# Design review: a minibinder for Mini-ribonuclease 3

The target is Mini-ribonuclease 3 from Bacillota.

Target sequence: MRAELLNSLALAYIGDAVFEVLVRDYLLEKGVVRVNELQKRSVQYVSAYAQAEFVHLAMQNNFLTEREIAIYKRGRNTKGRKAKNVIIHNQSTGFEAIIGTLHLEGNDERINEIFAYFVEAVDEHKLKKLRGK

Starting binder: HSPFTAEELMAMLKGIVPKLRDRIARHDEEYGGNASPDEDDALLAEIKAMKAQQDALWQATLEVDQ

Structure prediction before any mutation:
């Protein structure tokens, strides 16, 4: 594994942790205070499917910067040796690499912009179901 | 009943973020981008373990809360 591939996976792991915090804080703010309900509802936001569909929506609407798209593509392509059905997980990895990069840069403003758009998309049912792909 | 409230679990989850950041930063400082594949795999295994430990706390609380 090369250093730049490791950086993408490490970025995705920290991005996953950051995004999990954002989602659960959002749900707590909405009054979801029981642990089992937090876990149950968080799945709508933290699933690889929701993240992959959000990236598609965000790209269609020119929401992501050119730099964020480059980060996404590097993270998406990190596991080229994986079996089929990894397309969604690779896209999720790319999304989390964006979040991880912005976190390490201290760019909380952009993270909050992305998160606000993300939760709007989920809560207002703007993300398509992925059937078969 | 749960051994931890949702707020206590959130504090633990939030605490993992700086630990992950610091571990990644130390790896980059120590190797300067020249880590071997084995050293990179060790970093990723440590990161996965820190995340898995936090997930296990959350899951254990769910099992009690039922």
């Amino acid at each position: 594994m090369r250093a730049e591939l490791l950086n993408s996976l490490a970025l995705a792991y920290i991005g996953d942790a950051v995004f999990e915090v954002l989602v659960r804080d959002y749900l707590l703010e909405k009054g979801v205070v029981r642990v089992n309900e937090l876990q149950k509802r968080s799945v709508q936001y933290v699933s690889a499917y929701a993240q992959a569909e959000f990236v598609h929506l965000a790209m269609q609407n020119n929401f992501l910067t050119e730099r964020e798209i480059a980060i996404y593509k590097r993270g998406r392509n990190t596991k080229g040796r994986k079996a089929k059905n990894v397309i969604i997980h690779n896209q999720s990895t790319g999304f989390e690499a964006i979040i991880g990069t912005l976190h390490l840069e201290g760019n909380d403003e952009r993270i909050n912009e992305i998160f606000a758009y993300f939760v709007e998309a989920v809560d207002e049912h703007k993300l398509k179901k992925l059937r078969g792909k | 009943h749960s051994p931890f409230t949702a707020e206590e679990l959130m504090a633990m989850l939030k605490g993992i973020v700086p630990k992950l950041r610091d571990r990644i930063a130390r790896h980059d400082e120590e190797y300067g981008g020249n880590a071997s594949p084995d050293e990179d795999d060790a970093l990723l295994a440590e990161i996965k373990a820190m995340k898995a430990q936090q997930d296990a706390l959350w899951q254990a609380t769910l099992e009690v809360d039922q």

All structures and effects on binding described here are computed predictions, not laboratory measurements.

## 1. D40L

Binder Asp40, in helix 2, has no steady contact with the target. With leucine there, the mutant underperforms the starting design in silico. Leu40 finds no partner either, and although binder Lys51 gains packing against target Ala17, the contacts do not explain the loss.

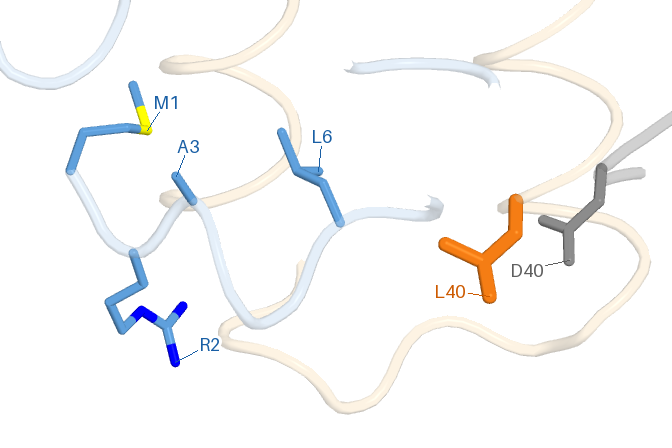
D40L near target Met1, Arg2, Ala3 and Leu6, with the old side chain gray, the new one orange and target residues blue. Only one of the repeated predictions is pictured each time, with dashes for its possible hydrogen bonds; the text counts only contacts that most of the models share.

## 2. D65L

Binder Asp65, at the end of helix 2, forms a salt bridge with target Arg34. Changing it to leucine is predicted to be roughly neutral, and the start remains the incumbent. The pose shifts, and Leu65 grazes target Leu28, Val33, Val35 and Leu38. The salt bridge appears dispensable.

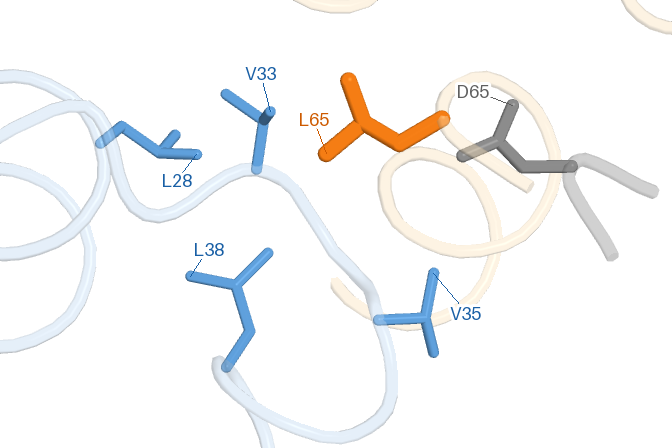
D65L beside target Leu28, Val33, Val35 and Leu38, with the old binder overlaid on the new pose.

## 3. I47L

Binder Ile47, in helix 2, rests against target Tyr13. With leucine, predicted affinity decreases sharply, and the change is dropped. The mutant cannot be placed reliably on the target. Since the two side chains are isomers, the site probably depends on shape as well as hydrophobicity.

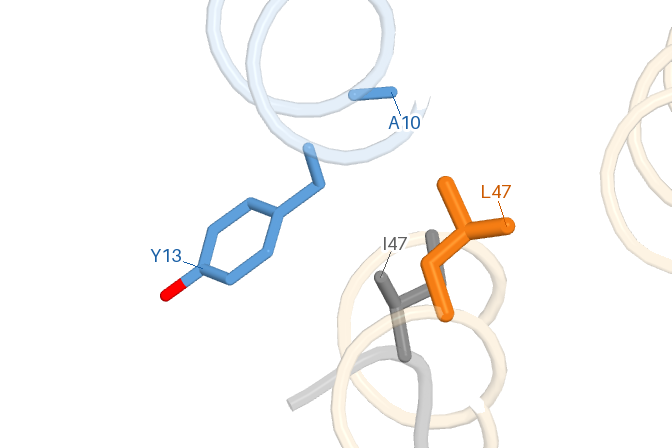
I47L with target Ala10 and Tyr13.

## 4. W58E

Binder Trp58, in helix 2, lies against target Arg24, Val35 and Leu38 and hydrogen-bonds to Gln39. Glutamate is predicted to be strongly deleterious, so tryptophan stays. No dependable binding geometry emerges. A short, charged side chain presumably cannot cover the largely nonpolar surface under the indole ring.

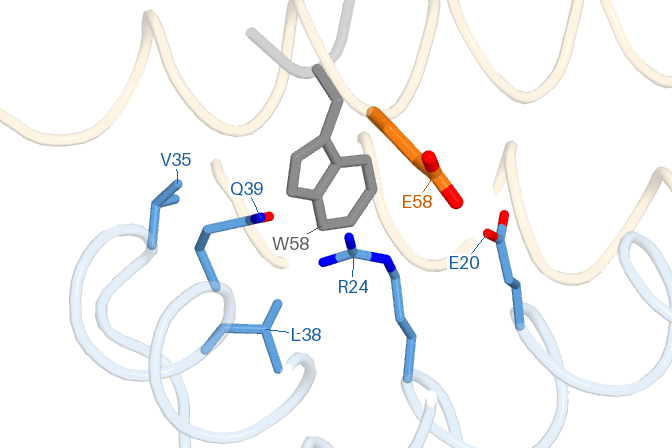
W58E with target Glu20, Arg24, Val35, Leu38 and Gln39.

## 5. R21A

Binder Arg21, in helix 1, leans on target Leu104. The alanine mutant outperforms the start in silico and becomes the incumbent. Ala21 only brushes target Ile14, His103 and Leu104, so the benefit may come from removing a bulky side chain where space is tight.

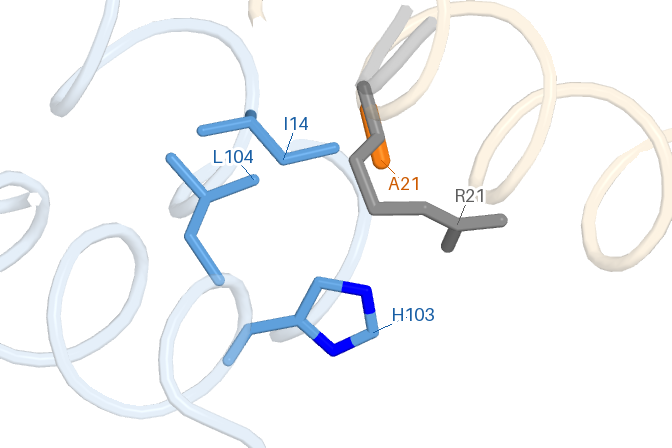
R21A with target Ile14, His103 and Leu104.

## 6. D40P and K51R

In the incumbent's helix 2, Asp40 touches and hydrogen-bonds to target Asn7, while Lys51 lies along target Tyr13 and forms a salt bridge with Asp16. Predicted affinity decreases steeply with the two changes, and neither is kept. The modelled complex is too uncertain to interpret. Proline could disturb the helix, or the larger arginine could fit poorly, but their effects cannot be separated.

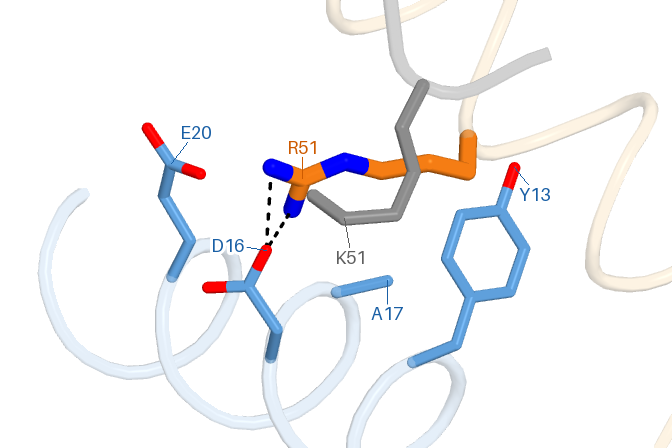
K51R with target Tyr13, Asp16, Ala17 and Glu20.

## 7. D28Y and D65L

Binder Asp28, in helix 1, contacts target Leu6, and binder Asp65 now only skims target Val35 and Asn36. The mutant performs about like the incumbent in silico and is not adopted. In a shifted pose, Tyr28 covers target Leu6, Asn7 and Ala10 and hydrogen-bonds to Asn7, while Leu65 just reaches target Leu28. Binder Leu20 and Leu44 lose packing, which may cancel the gains.

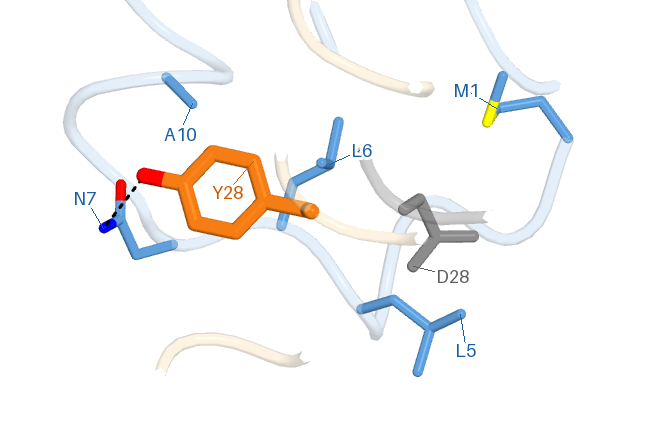
D28Y with target Met1, Leu5, Leu6, Asn7 and Ala10.

## 8. L9F and W58Y

Binder Leu9, in helix 1, meets target Val35, and binder Trp58 spans target Arg24, Val35 and Leu38. The pair of changes is predicted to be deleterious and is set aside. Phe9 settles against target Arg24, while Tyr58 makes only glancing contact with target Glu20, Arg24 and Gln39. Poorer coverage of target Val35 and Leu38 is a plausible cause, though neither change is tested alone.

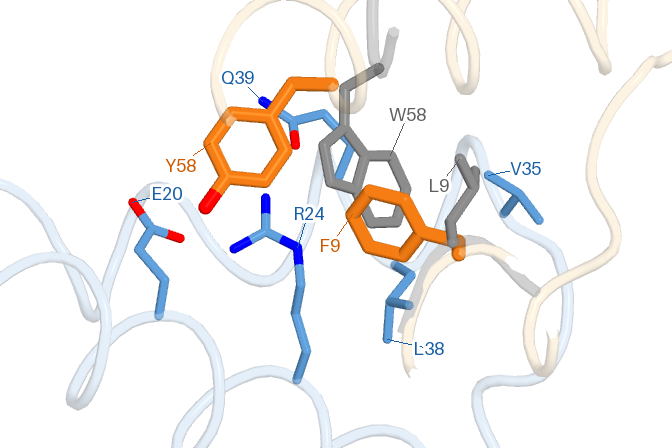
W58Y and L9F with target Glu20, Arg24, Val35, Leu38 and Gln39.

## 9. L13Q

Binder Leu13, in helix 1, sits against target Glu20 and Val21. With glutamine, predicted affinity increases greatly, and the new incumbent carries both L13Q and R21A. Gln13 hydrogen-bonds to target Arg24. Elsewhere, binder Asp55 gains a salt bridge to that arginine, binder Gln54 a hydrogen bond to the backbone of target Ala17, and binder Leu62 contact with target Leu38. An amide probably suits this charged stretch because it offers hydrogen bonds that leucine cannot.

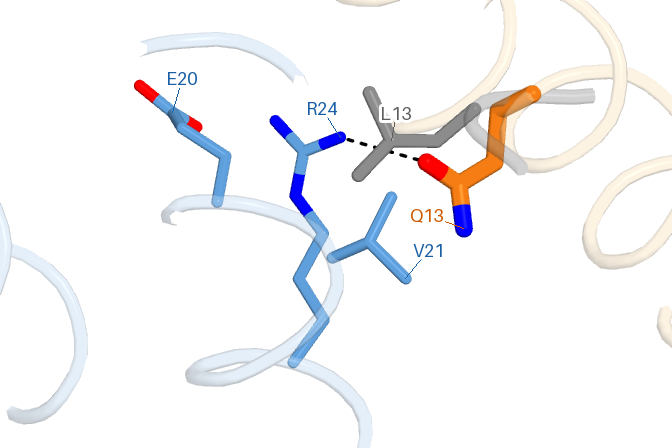
L13Q with target Glu20, Val21 and Arg24.

## 10. D28V

Binder Asp28 now touches target Met1 and Leu6. Valine leaves predicted affinity essentially unchanged, so the incumbent stands. Val28 meets the same loop residues, suggesting that this contact does not depend on charge.

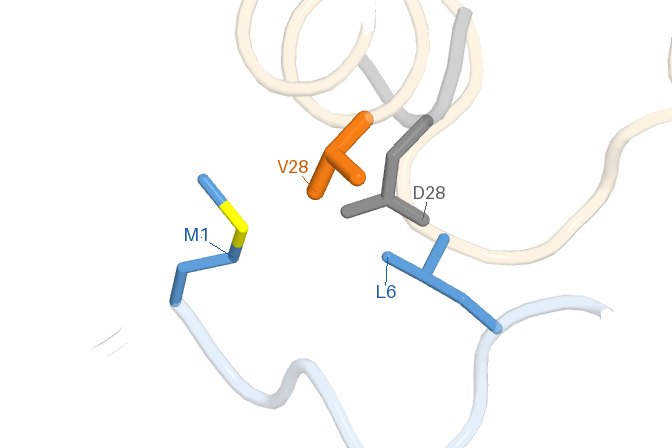
D28V with target Met1 and Leu6.

## 11. L44I and K48H

In binder helix 2, Leu44 nestles among target Asn7, Leu9, Ala10 and Tyr13, and Lys48 lies against the same tyrosine. Together the changes are predicted to be about neutral and are not retained. Ile44 keeps those partners except Tyr13, which His48 still contacts. Largely preserved packing may explain the tolerance.

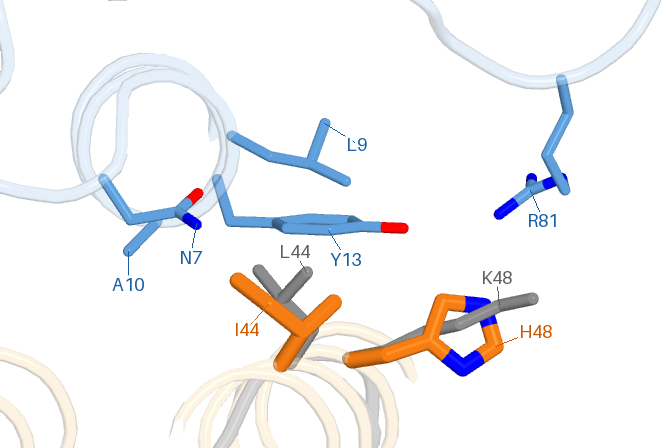
L44I and K48H with target Asn7, Leu9, Ala10, Tyr13 and Arg81.

## 12. A21E and L44E

Binder Ala21 lightly contacts target Ile14, His103 and Leu104, while binder Leu44 covers target Asn7, Leu9, Ala10 and Tyr13. The double glutamate mutant underperforms by a wide margin in silico and is rejected. Glu21 hydrogen-bonds to target His103. Glu44 hydrogen-bonds to target Asn7 and keeps Leu9, but loses Ala10 and Tyr13. The new bonds probably fail to repay the cost of putting charge against nonpolar surface, although either change could dominate.

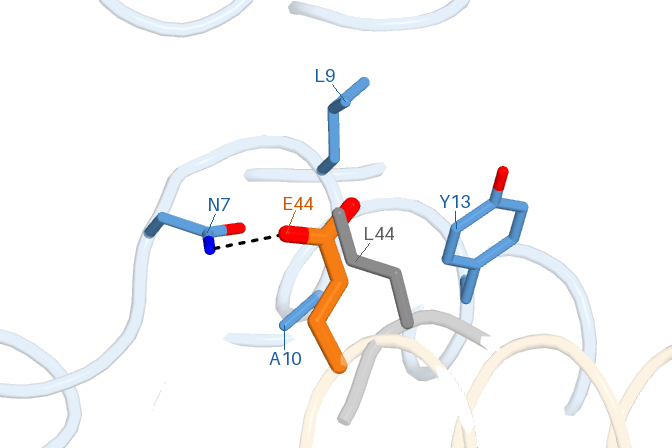
L44E with target Asn7, Leu9, Ala10 and Tyr13.

## 13. L20M and D65L

Binder Leu20, in helix 1, contacts target Ile14, while binder Asp65 has no stable partner in the incumbent. The combination is predicted to be beneficial, and both changes are carried forward. Met20 extends across target Tyr13, Ile14 and Ala17, and Leu65 loosely borders target Leu28, Val33, Val35 and Leu38. Because D65L alone is about neutral in the starting design, the reach of methionine is the likelier explanation, but L20M is never tested by itself.

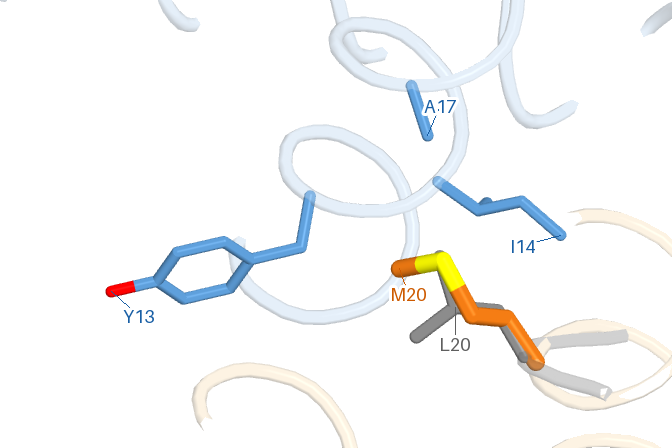
L20M with target Tyr13, Ile14 and Ala17.

## 14. A21L

Binder Ala21 sits just within reach of target Ile14, His103 and Leu104. With leucine, predicted affinity decreases sharply, so alanine stays. Leu21 presses against target Ile14 and Leu104, but binder Asp28 loses target Met1 and Leu6, and binder Leu44 exchanges target Asn7 for Tyr13. The added bulk may wedge this end of the binder away from the target's N-terminal loop.

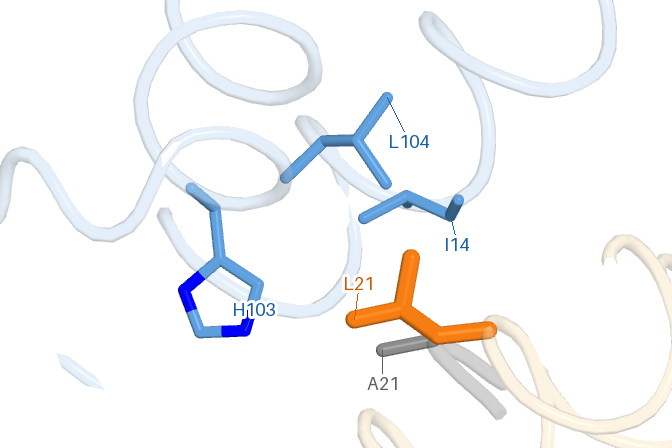
A21L with target Ile14, His103 and Leu104.

## 15. Q13K and A21M

Binder Gln13 hydrogen-bonds to target Arg24, and binder Ala21 grazes target Ile14, His103 and Leu104. This mutant greatly underperforms the incumbent in silico and is discarded. It yields no trustworthy pose from which to read contacts. Lysine might repel target Arg24, and methionine might crowd the space that alanine fits, but either or both could be responsible.

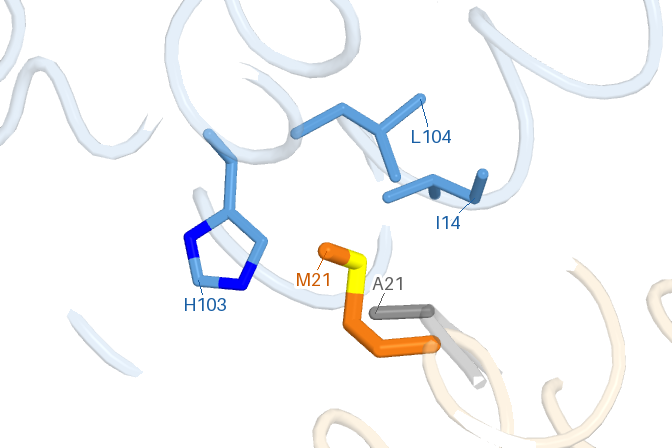
A21M with target Ile14, His103 and Leu104.

## 16. A25L

Binder Ala25, in helix 1, makes marginal contact with target Met1. Leucine is predicted to be roughly neutral and is not kept. Leu25 engages that methionine more fully while binder Asp28 lets go of it, apparently an even trade.

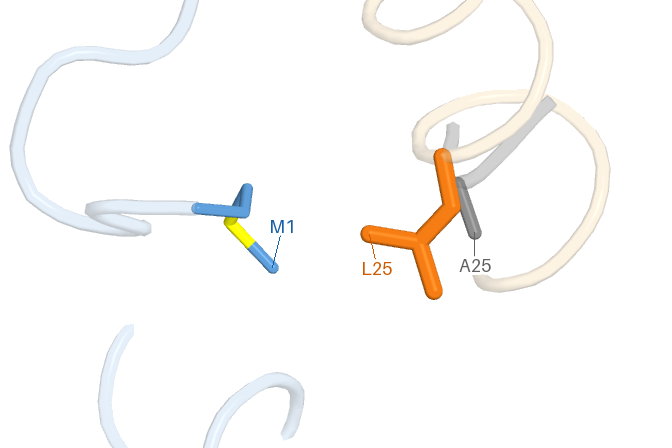
A25L with target Met1.

## 17. M10L

Binder Met10, in helix 1, rests on target Leu28. The leucine mutant is about level with the incumbent in silico and does not replace it. Leu10 contacts target Asp25 instead, suggesting some latitude in how this position packs.

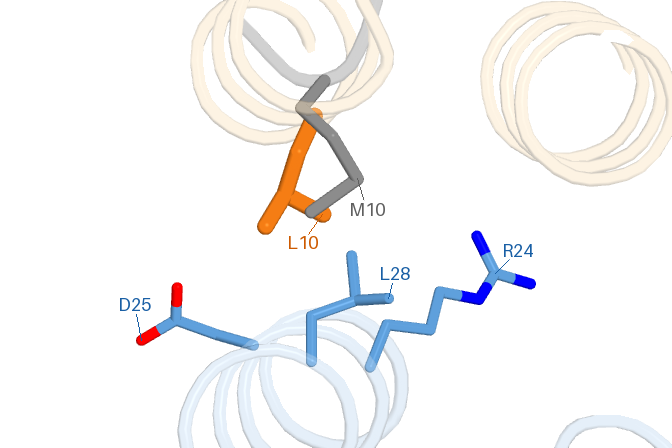
M10L with target Arg24, Asp25 and Leu28.

## The best design

Mutant 13 is the best overall. It carries L13Q, L20M, R21A and D65L, far outperforms the start in silico, and has a confidently predicted interface.

Final binder: HSPFTAEELMAMQKGIVPKMADRIARHDEEYGGNASPDEDDALLAEIKAMKAQQDALWQATLEVLQ

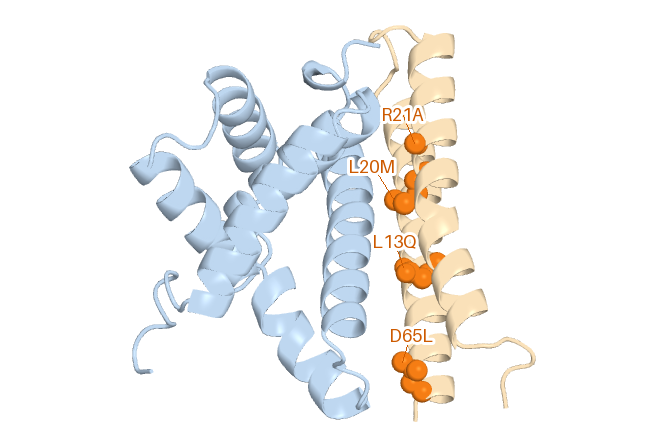
The final complex, with the target pale blue, the binder pale orange and side chains that differ from the start as orange spheres.

## What this target wants from a binder

The predictions favor nonpolar packing along the target helix from Leu9 to Val18, supplied by binder Val17, Met20, Ile24, Leu44 and Ile47. Shape appears to matter especially at binder position 47, where even leucine fares badly. Binder position 21, facing target Ile14, His103 and Leu104, does best with a small side chain such as alanine.

Around target Asp16, Glu20, Arg24 and Asp25, the predictions favor polar partners, most clearly glutamine at binder position 13. Binder Lys14, Lys51 and Asp55 add modelled salt bridges, though none is tested alone. Toward target Arg24, Val35 and Leu38, the favored arrangement is the large aromatic ring of binder Trp58 with Leu62 beside it.

Binder positions 10, 25, 28 and 65 tolerate the changes tried, as do 44 and 48 with the L44I and K48H pair. The predictions argue against bulk at binder position 21, loss of Trp58, and leucine at 40 or 47. Lysine at 13, proline at 40, glutamate at 44, arginine at 51 and phenylalanine at 9 also warrant caution, although each appears only alongside another change.